# Designing a nanobody against a GIY-YIG domain protein

The target is a GIY-YIG domain-containing protein from a Marinimicrobia bacterium.

Target sequence: MNSWFVYLLVTEEGQTYVGATVDPDRRLRQHNGLIVGGARATAARVGQGLVWRRMCYVSGFPDNHAALQFEWRWKSLSRKKDLQGLDPVSRRMEALQQLLALDRPTSRAEPYSSYEGEGPVVHWE

Starting nanobody, numbered sequentially along the chain: EVQLVESGGGVVQPGGSLRLSCAASGFTISEYIMYWYRQAAGIERELIASISIGGLTNYVDSVKGRFTISRDNSENTMYLQMNSLRAEDTGLYYCAALPKIIRAGTPPEGNYYWGQGTLVTVSS

Structure prediction before any mutation:
């Protein structure tokens, strides 16, 4: 049974990418073009000579649906007007803190308290 | 007991430089994301710089190119080198530390360890 993770990637120039995966280490290699399967947006930065590094991953989701709801809300909160004065990395970090302070990622999602275990857990790197 | 203690603040003329220190005790700074925030009078505290566990630095646009965050793990101390200071850099400067592992349900401010701040005044 695969566990699902939501992750944040950054470059040294401050570009960011949020995604979800069952294998964060393999997914990072894909984004860096070391193996096939990256995303167009991340491949463009690799083509410019930049390297993606994982800043954190989030574990503790019961299934992929919960992980995808969390990923969506993280991206949605990152775009909010109150964060638009921040640089992209700070925007992602503040959005994540706001998301962790909610009881659930979206109005139709199960609350974090209903997950087996402790709910979402962030692992900073 | 966990503590963060800022020092190095003072009065400086525009164009001048200051180096702030943030000495940590009770934890090892290399296992934390470390931050500098500043707070001007009447304004909410704002993030200005960070250094990740892996050593990746980040700066807000208003200080990029003028400020440099760094850390010395052997002295368990983080630094902020501030060059080309401007009047708008005046404020109370805080360091903060975010632990490697964060769980949902904790209020955002409750995840951080905070220092008490050191005052920087840029004026002629």
């Amino acid at each position: 049974m695969n566990s699902w993770f939501v992750y944040l990637l950054v470059t040294e120039e401050g570009q960011t990418y949020v995604g979800a995966t069952v294998d964060p280490d393999r997914r990072l290699r894909q984004h860096n073009g070391l193996i096939v399967g990256g995303a167009r947006a991340t491949a463009a930065r690799v083509g410019q000579g930049l390297v993606w590094r994982r800043m954190c991953y989030v574990s503790g989701f019961p299934d992929n649906h919960a992980a995808l709801q969390f990923e969506w809300r993280w991206k949605s909160l990152s775009r909010k007007k109150d964060l638009q004065g921040l640089d992209p990395v700070s925007r992602r970090m503040e959005a994540l803190q706001q998301l962790l302070a909610l009881d659930r990622p979206t109005s139709r999602a199960e609350p974090y308290s209903s997950y087996e275990g402790e709910g979402p857990v962030v692992h900073w790197e | 007991e966990v503590q963060l203690v800022e020092s190095g603040g003072g009065v400086v003329q525009p164009g001048g430089s200051l180096r702030l220190s943030c000495a940590a005790s009770g934890f090892t700074i290399s296992e934390y994301i470390m931050y500098w925030y500043r707070q001007a009078a009447g304004i909410e505290r704002e993030l200005i710089a960070s250094i990740s566990i892996g050593g990746l630095t980040n700066y807000v646009d208003s200080v990029k190119g003028r400020f440099t965050i760094s850390r010395d793990n052997s002295e368990n101390t983080m630094y902020l080198q501030m060059n080309s200071l401007r009047a708008e850099d005046t404020g109370l400067y805080y360091c903060a530390a975010l632990p490697k592992i964060i769980r949902a349900g904790t209020p955002p401010e409750g995840n951080y360890y905070w220092g008490q701040g050191t005052l920087v005044t840029v004026s002629s």

All structures and outcomes here come from computational prediction, and none has been measured in an experiment.

## CDR3 and CDR2 along the target's C-terminal region

The first variant changes binder Pro108 to Thr in CDR3, where the proline rests against target Gln97 and Ala101. It is predicted to bind less strongly than the starting design, which remains the reference, meaning the best design so far. The variant has no reliable bound pose, so its contacts cannot be read. Proline's ring restricts the backbone and may help hold this loop in shape.

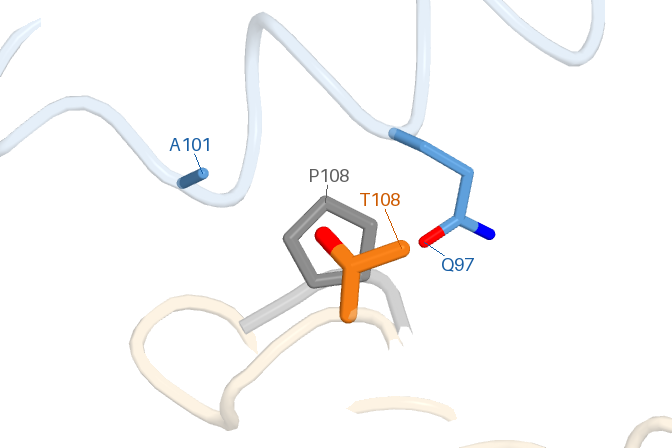
Binder Pro108 to Thr beside target Gln97 and Ala101, with the old side chain in gray, the new one in orange and target residues in blue. Here and below, any dashes link polar atoms that lie close in one sampled model; the description keeps to bonds found in a majority of the models.

The next variant pairs Ile102 to Val with Gly105 to Ala in CDR3. Ile102 lies against target Leu100 and makes a backbone hydrogen bond with target Val122, while Gly105 makes one with Leu100. Given these substitutions, the model expects roughly unaltered binding, and the reference stays.

Val102 keeps its backbone bond but loses the packing, and Ala105 only grazes Leu100. Elsewhere, binder Ile53 gains a backbone bond with target Glu125, and binder Asn111 loses its hydrogen bond to target Gln97. The gain may offset the losses.

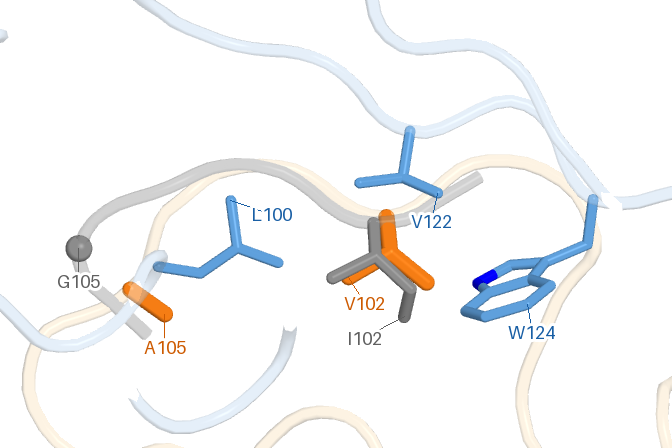
Binder Ile102 to Val and Gly105 to Ala, with target Leu100, Val122 and Trp124.

In CDR2, binder Ile53 sits against Trp124 and Glu125, the last two residues of the target. Changing Ile53 to Pro is predicted to be about neutral for binding and is not carried forward.

Proline touches the same two residues, which suggests that another compact, nonpolar side chain can fill the space. Binder Ser52 gains a hydrogen bond to the Glu125 backbone, and binder Leu56 reaches target Met55. In exchange, binder Ile33, Ile101 and Asn111 lose their respective contacts with target Met93, His123 and Gln97.

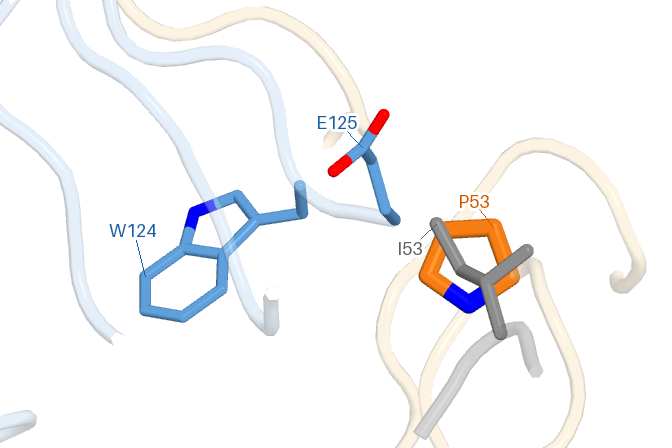
Binder Ile53 to Pro, with target Trp124 and Glu125.

Back in CDR3, Pro99 to Gly comes with Glu109 to Ser. Pro99 only brushes target Trp124, and Glu109 has no consistent contact with the target. The model suggests that the pair greatly hinders recognition, so neither is kept. No dependable pose emerges. Exchanging rigid proline for flexible glycine could loosen the loop, but that effect cannot be separated from the loss of Glu109.

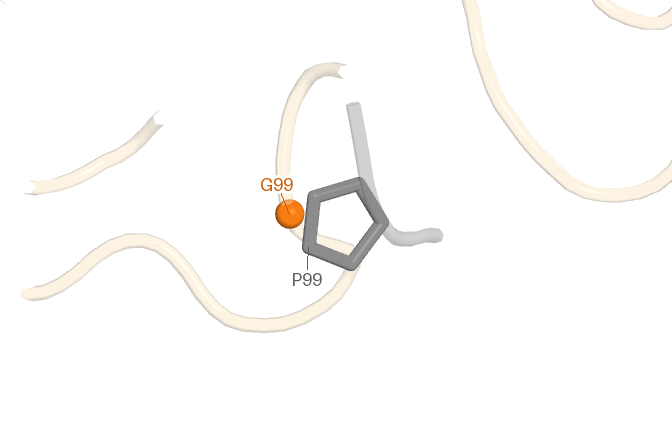
Binder Pro99 to Gly, with no target residue near enough to be drawn.

Another variant combines Ser52 to His in CDR2 with Ile102 to Arg in CDR3. Ser52 lightly touches target Met55 and Glu125, and Ile102 contacts target Leu100 and Val122. Binding is expected to decrease relative to the reference, which stands. The model cannot place this binder with confidence. Histidine may crowd a small site, or arginine's charge may suit nonpolar neighbors poorly.

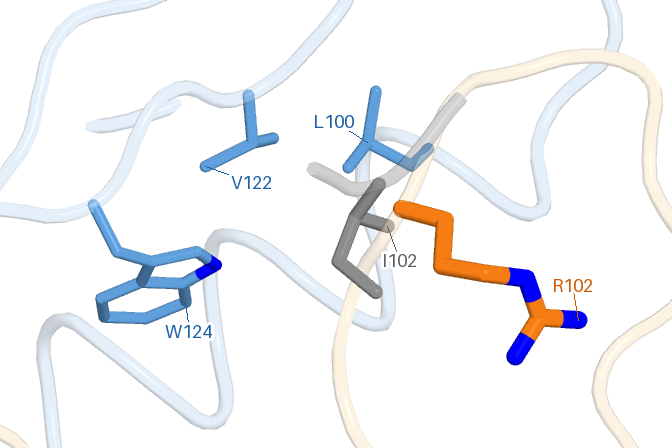
Binder Ile102 to Arg, with target Leu100, Val122 and Trp124.

Binder Ile53 to Met returns to the contact with target Trp124 and Glu125. The prediction flags a possible large loss of affinity, and Ile53 stays. There is no trustworthy pose to inspect. Since proline is tolerated here, nonpolar character alone seems insufficient, and methionine's long, flexible shape may be the difficulty.

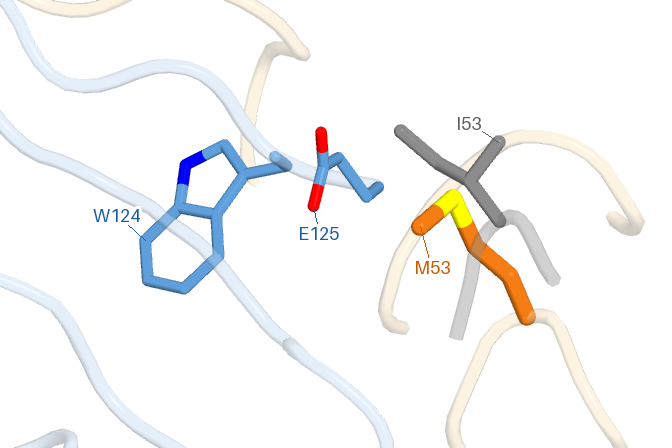
Binder Ile53 to Met, with target Trp124 and Glu125.

## CDR2 and CDR1 against the target's strands

The next substitution is Leu56 to Tyr in CDR2, where the leucine leans on target Val10. This variant is predicted to bind more strongly and becomes the reference.

Tyr56 spreads across target Val10, Thr11, Arg53, Met55 and Val89, and forms a hydrogen bond to the Thr11 backbone. Its broad ring and polar hydroxyl probably suit a patch that offers both nonpolar surface and an available backbone group. That appears to outweigh the loss of the bond between binder Asn111 and target Gln97.

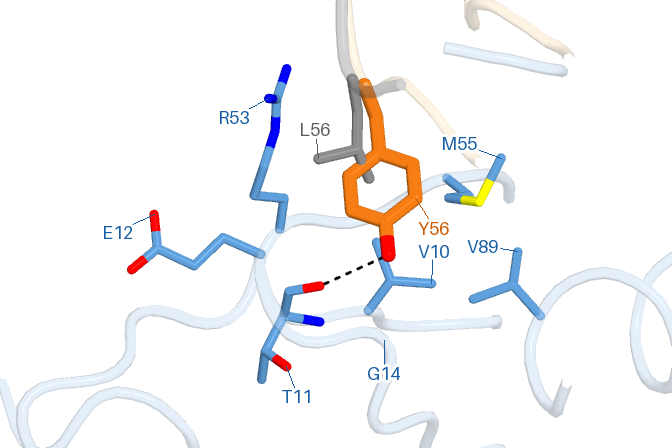
Binder Leu56 to Tyr, with target residues including Val10, Thr11, Arg53, Met55 and Val89.

On this background, Ile33 to Met in CDR1 accompanies Ile53 to Leu in CDR2. Ile33 touches target Met93 and Trp124, while Ile53 touches target Trp124 and Glu125 and here shares a backbone bond with the latter. Given the pair, the model expects improved binding, and both enter the reference.

Leu53 keeps the same contacts. Met33 retains Trp124, but both it and binder Tyr35 lose contact with target Met93. The contacts alone do not explain the gain, though a better fit around the tryptophan is possible.

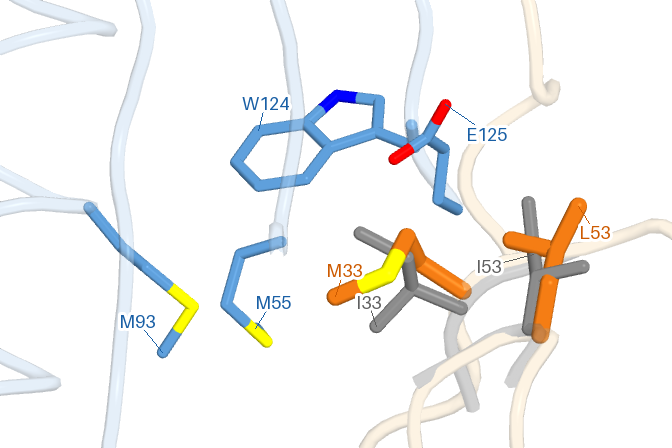
Binder Ile33 to Met and Ile53 to Leu, with target Met55, Met93, Trp124 and Glu125.

## The polar edge of CDR2 and the CDR3 strand

Binder Asn58 to Trp is combined with Ala104 to Met. Asn58 forms hydrogen bonds with target Asp87 and Ser90 and lies against Val89. Ala104 nestles among target Leu100, Tyr112 and Pro120, with a backbone bond to Pro120.

Applied to this binder, the pair is predicted to be highly detrimental and is dropped. No reliable complex is modelled. Both substitutions add bulk where smaller residues already fit, and tryptophan also removes asparagine's hydrogen-bonding amide, so either could be responsible.

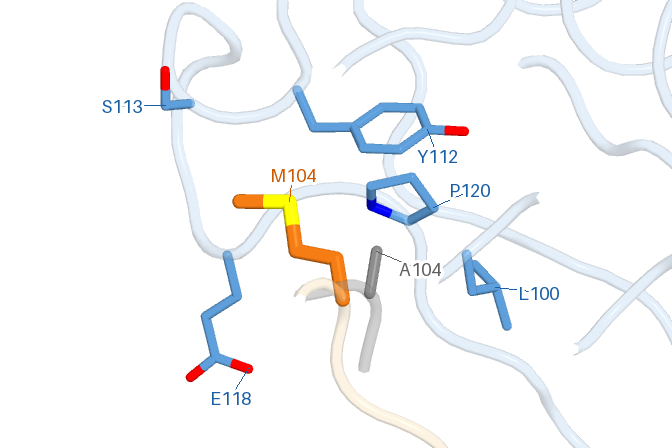
Binder Ala104 to Met, with target Leu100, Tyr112, Ser113, Glu118 and Pro120.

In CDR3, Pro99 to Tyr comes with Ile101 to Arg. Pro99 makes only glancing contact with target Trp124, and Ile101 rests on target His123. The model suggests that these substitutions enhance recognition, and the variant becomes the reference.

Tyr99 still only skims Trp124, whereas Arg101 lies along target Val121 as well as His123. Binder Arg103 loses its salt bridge with target Glu118. Arginine's longer side chain may help by covering more of the target strand, but neither substitution is tested alone.

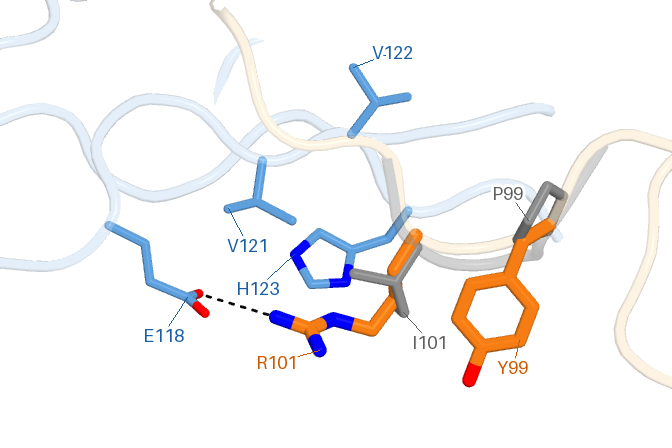
Binder Pro99 to Tyr and Ile101 to Arg, with target Glu118, Val121, Val122 and His123.

## Around target Trp124 and Glu125

Binder Leu53 to Lys puts a positive charge at the position touching target Trp124 and Glu125. Binding is expected to decrease sharply relative to the reference, so Leu53 stays.

Lys53 touches Glu125 without forming a salt bridge and loses Trp124. Some packing appears elsewhere, including binder Tyr56 against target Glu12, but binder Ser52, Gly54 and Tyr56 all lose their hydrogen bonds to the target. Nonpolar contact with the tryptophan may help seat the whole of CDR2.

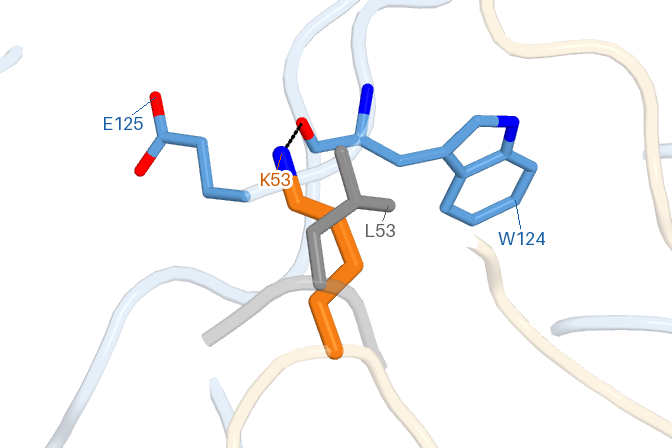
Binder Leu53 to Lys, with target Trp124 and Glu125.

Met33 to Ile and Leu53 to Ile together restore two of the binder's starting residues. Met33 and Leu53 both touch target Trp124, and Leu53 also touches target Glu125. The prediction flags a possible large drop in affinity, and the reference is unchanged.

The isoleucines keep those partners, and binder Tyr35 regains target Met93, so the contacts do not account for the drop. Isoleucine branches close to the backbone and may fit these sites less comfortably.

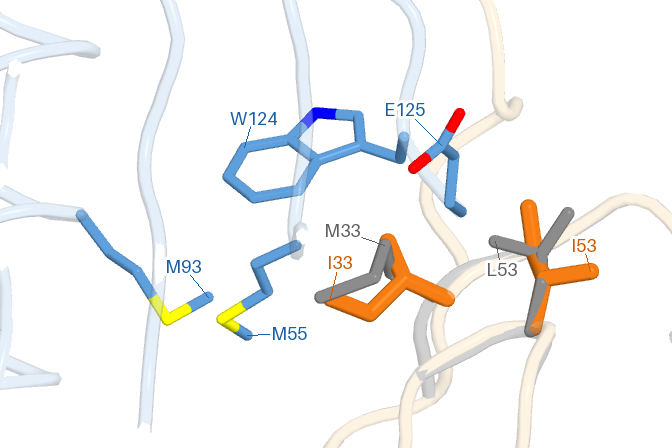
Binder Met33 to Ile and Leu53 to Ile, with target Met55, Met93, Trp124 and Glu125.

In CDR3, Tyr99 to Leu is paired with Lys100 to Ser. Tyr99 has marginal contact with target Trp124, and Lys100 bonds to that residue backbone to backbone. The variant is predicted to bind far less strongly than the reference and is set aside. Its pose is too uncertain to interpret. Serine could in principle make the same backbone bond, so one or both of the replaced side chains may support the loop's shape.

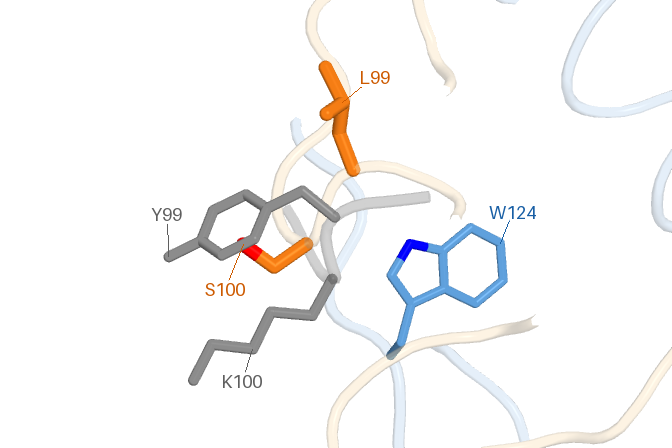
Binder Tyr99 to Leu and Lys100 to Ser, with target Trp124.

In CDR2, Ser52 to Arg is paired with Gly54 to Pro. Ser52 forms a hydrogen bond to the backbone of target Glu125, and the Gly54 backbone forms one with target Arg53. Given these substitutions, the model expects greatly diminished binding, and neither is kept.

No convincing pose is found. The new arginine may be too large for the site, while proline may be unable to adopt the backbone shape that glycine allows.

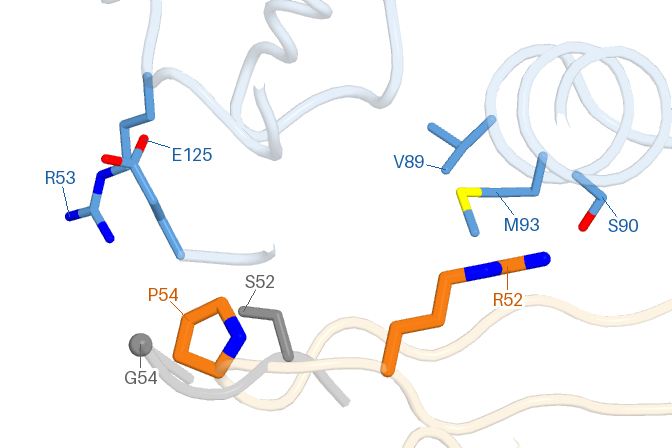
Binder Ser52 to Arg and Gly54 to Pro, with target Arg53, Val89, Ser90, Met93 and Glu125.

Binder Met33 to Ile is then made alone, replacing the methionine that lies against target Trp124. The substitution is predicted to be detrimental to binding, and Met33 stays.

Ile33 still touches Trp124, and binder Tyr35 again regains target Met93. Methionine's advantage is therefore not evident from the contacts, but may come from its freedom to adapt to the ring. The loss is smaller than when positions 33 and 53 revert together, which suggests that Leu53 also contributes.

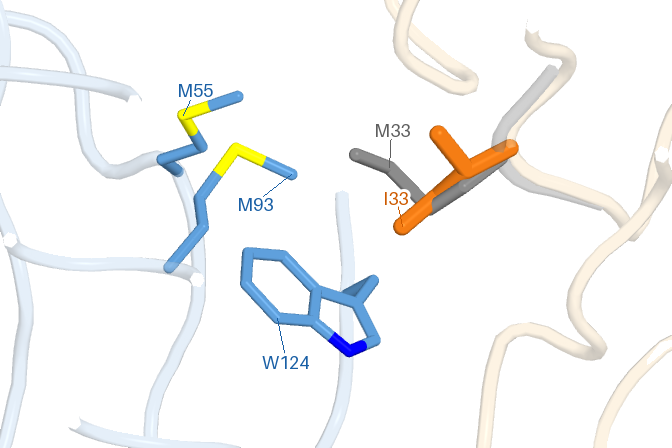
Binder Met33 to Ile, with target Met55, Met93 and Trp124.

## The whole interface

The best design carries Ile33 to Met, Ile53 to Leu, Leu56 to Tyr, Pro99 to Tyr and Ile101 to Arg. It is predicted to bind far better than the starting nanobody, and its interface is modelled with confidence.

Final sequence: EVQLVESGGGVVQPGGSLRLSCAASGFTISEYMMYWYRQAAGIERELIASISLGGYTNYVDSVKGRFTISRDNSENTMYLQMNSLRAEDTGLYYCAALYKRIRAGTPPEGNYYWGQGTLVTVSS

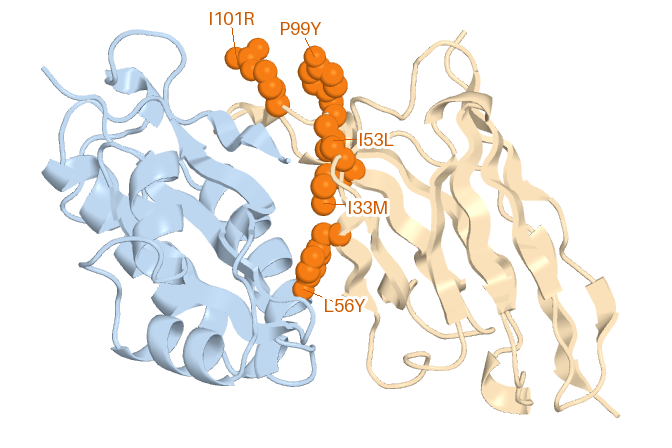
The final complex, with the target in pale blue, the binder in pale orange and side chains that differ from the start as orange spheres.

The predictions favor a binder that surrounds target Trp124 with well-fitting nonpolar side chains, here Met33, Leu53 and Leu98. They also favor tyrosine at binder position 56, covering the patch around target Val10 and Met55 and bonding to the Thr11 backbone. Binder Ser52, Gly54 and Asn58 supply the other CDR2 hydrogen bonds with little bulk.

In the favored CDR3, binder Lys100, Ile102, Ala104 and Gly105 pair their backbones with target Trp124, Val122, Pro120 and Leu100, respectively, and the binder's own Tyr112 bonds to target Gln97. Tyr99 and Arg101 are favored as a pair.

The predictions argue against methionine or lysine at binder position 53, a return to isoleucine at 33, and threonine in place of Pro108. Evidence from paired substitutions, which is less specific, also counsels against bulky residues at 52, 58 and 104, proline at 54, charge at 102, glycine or leucine at 99, and serine at 100 or 109.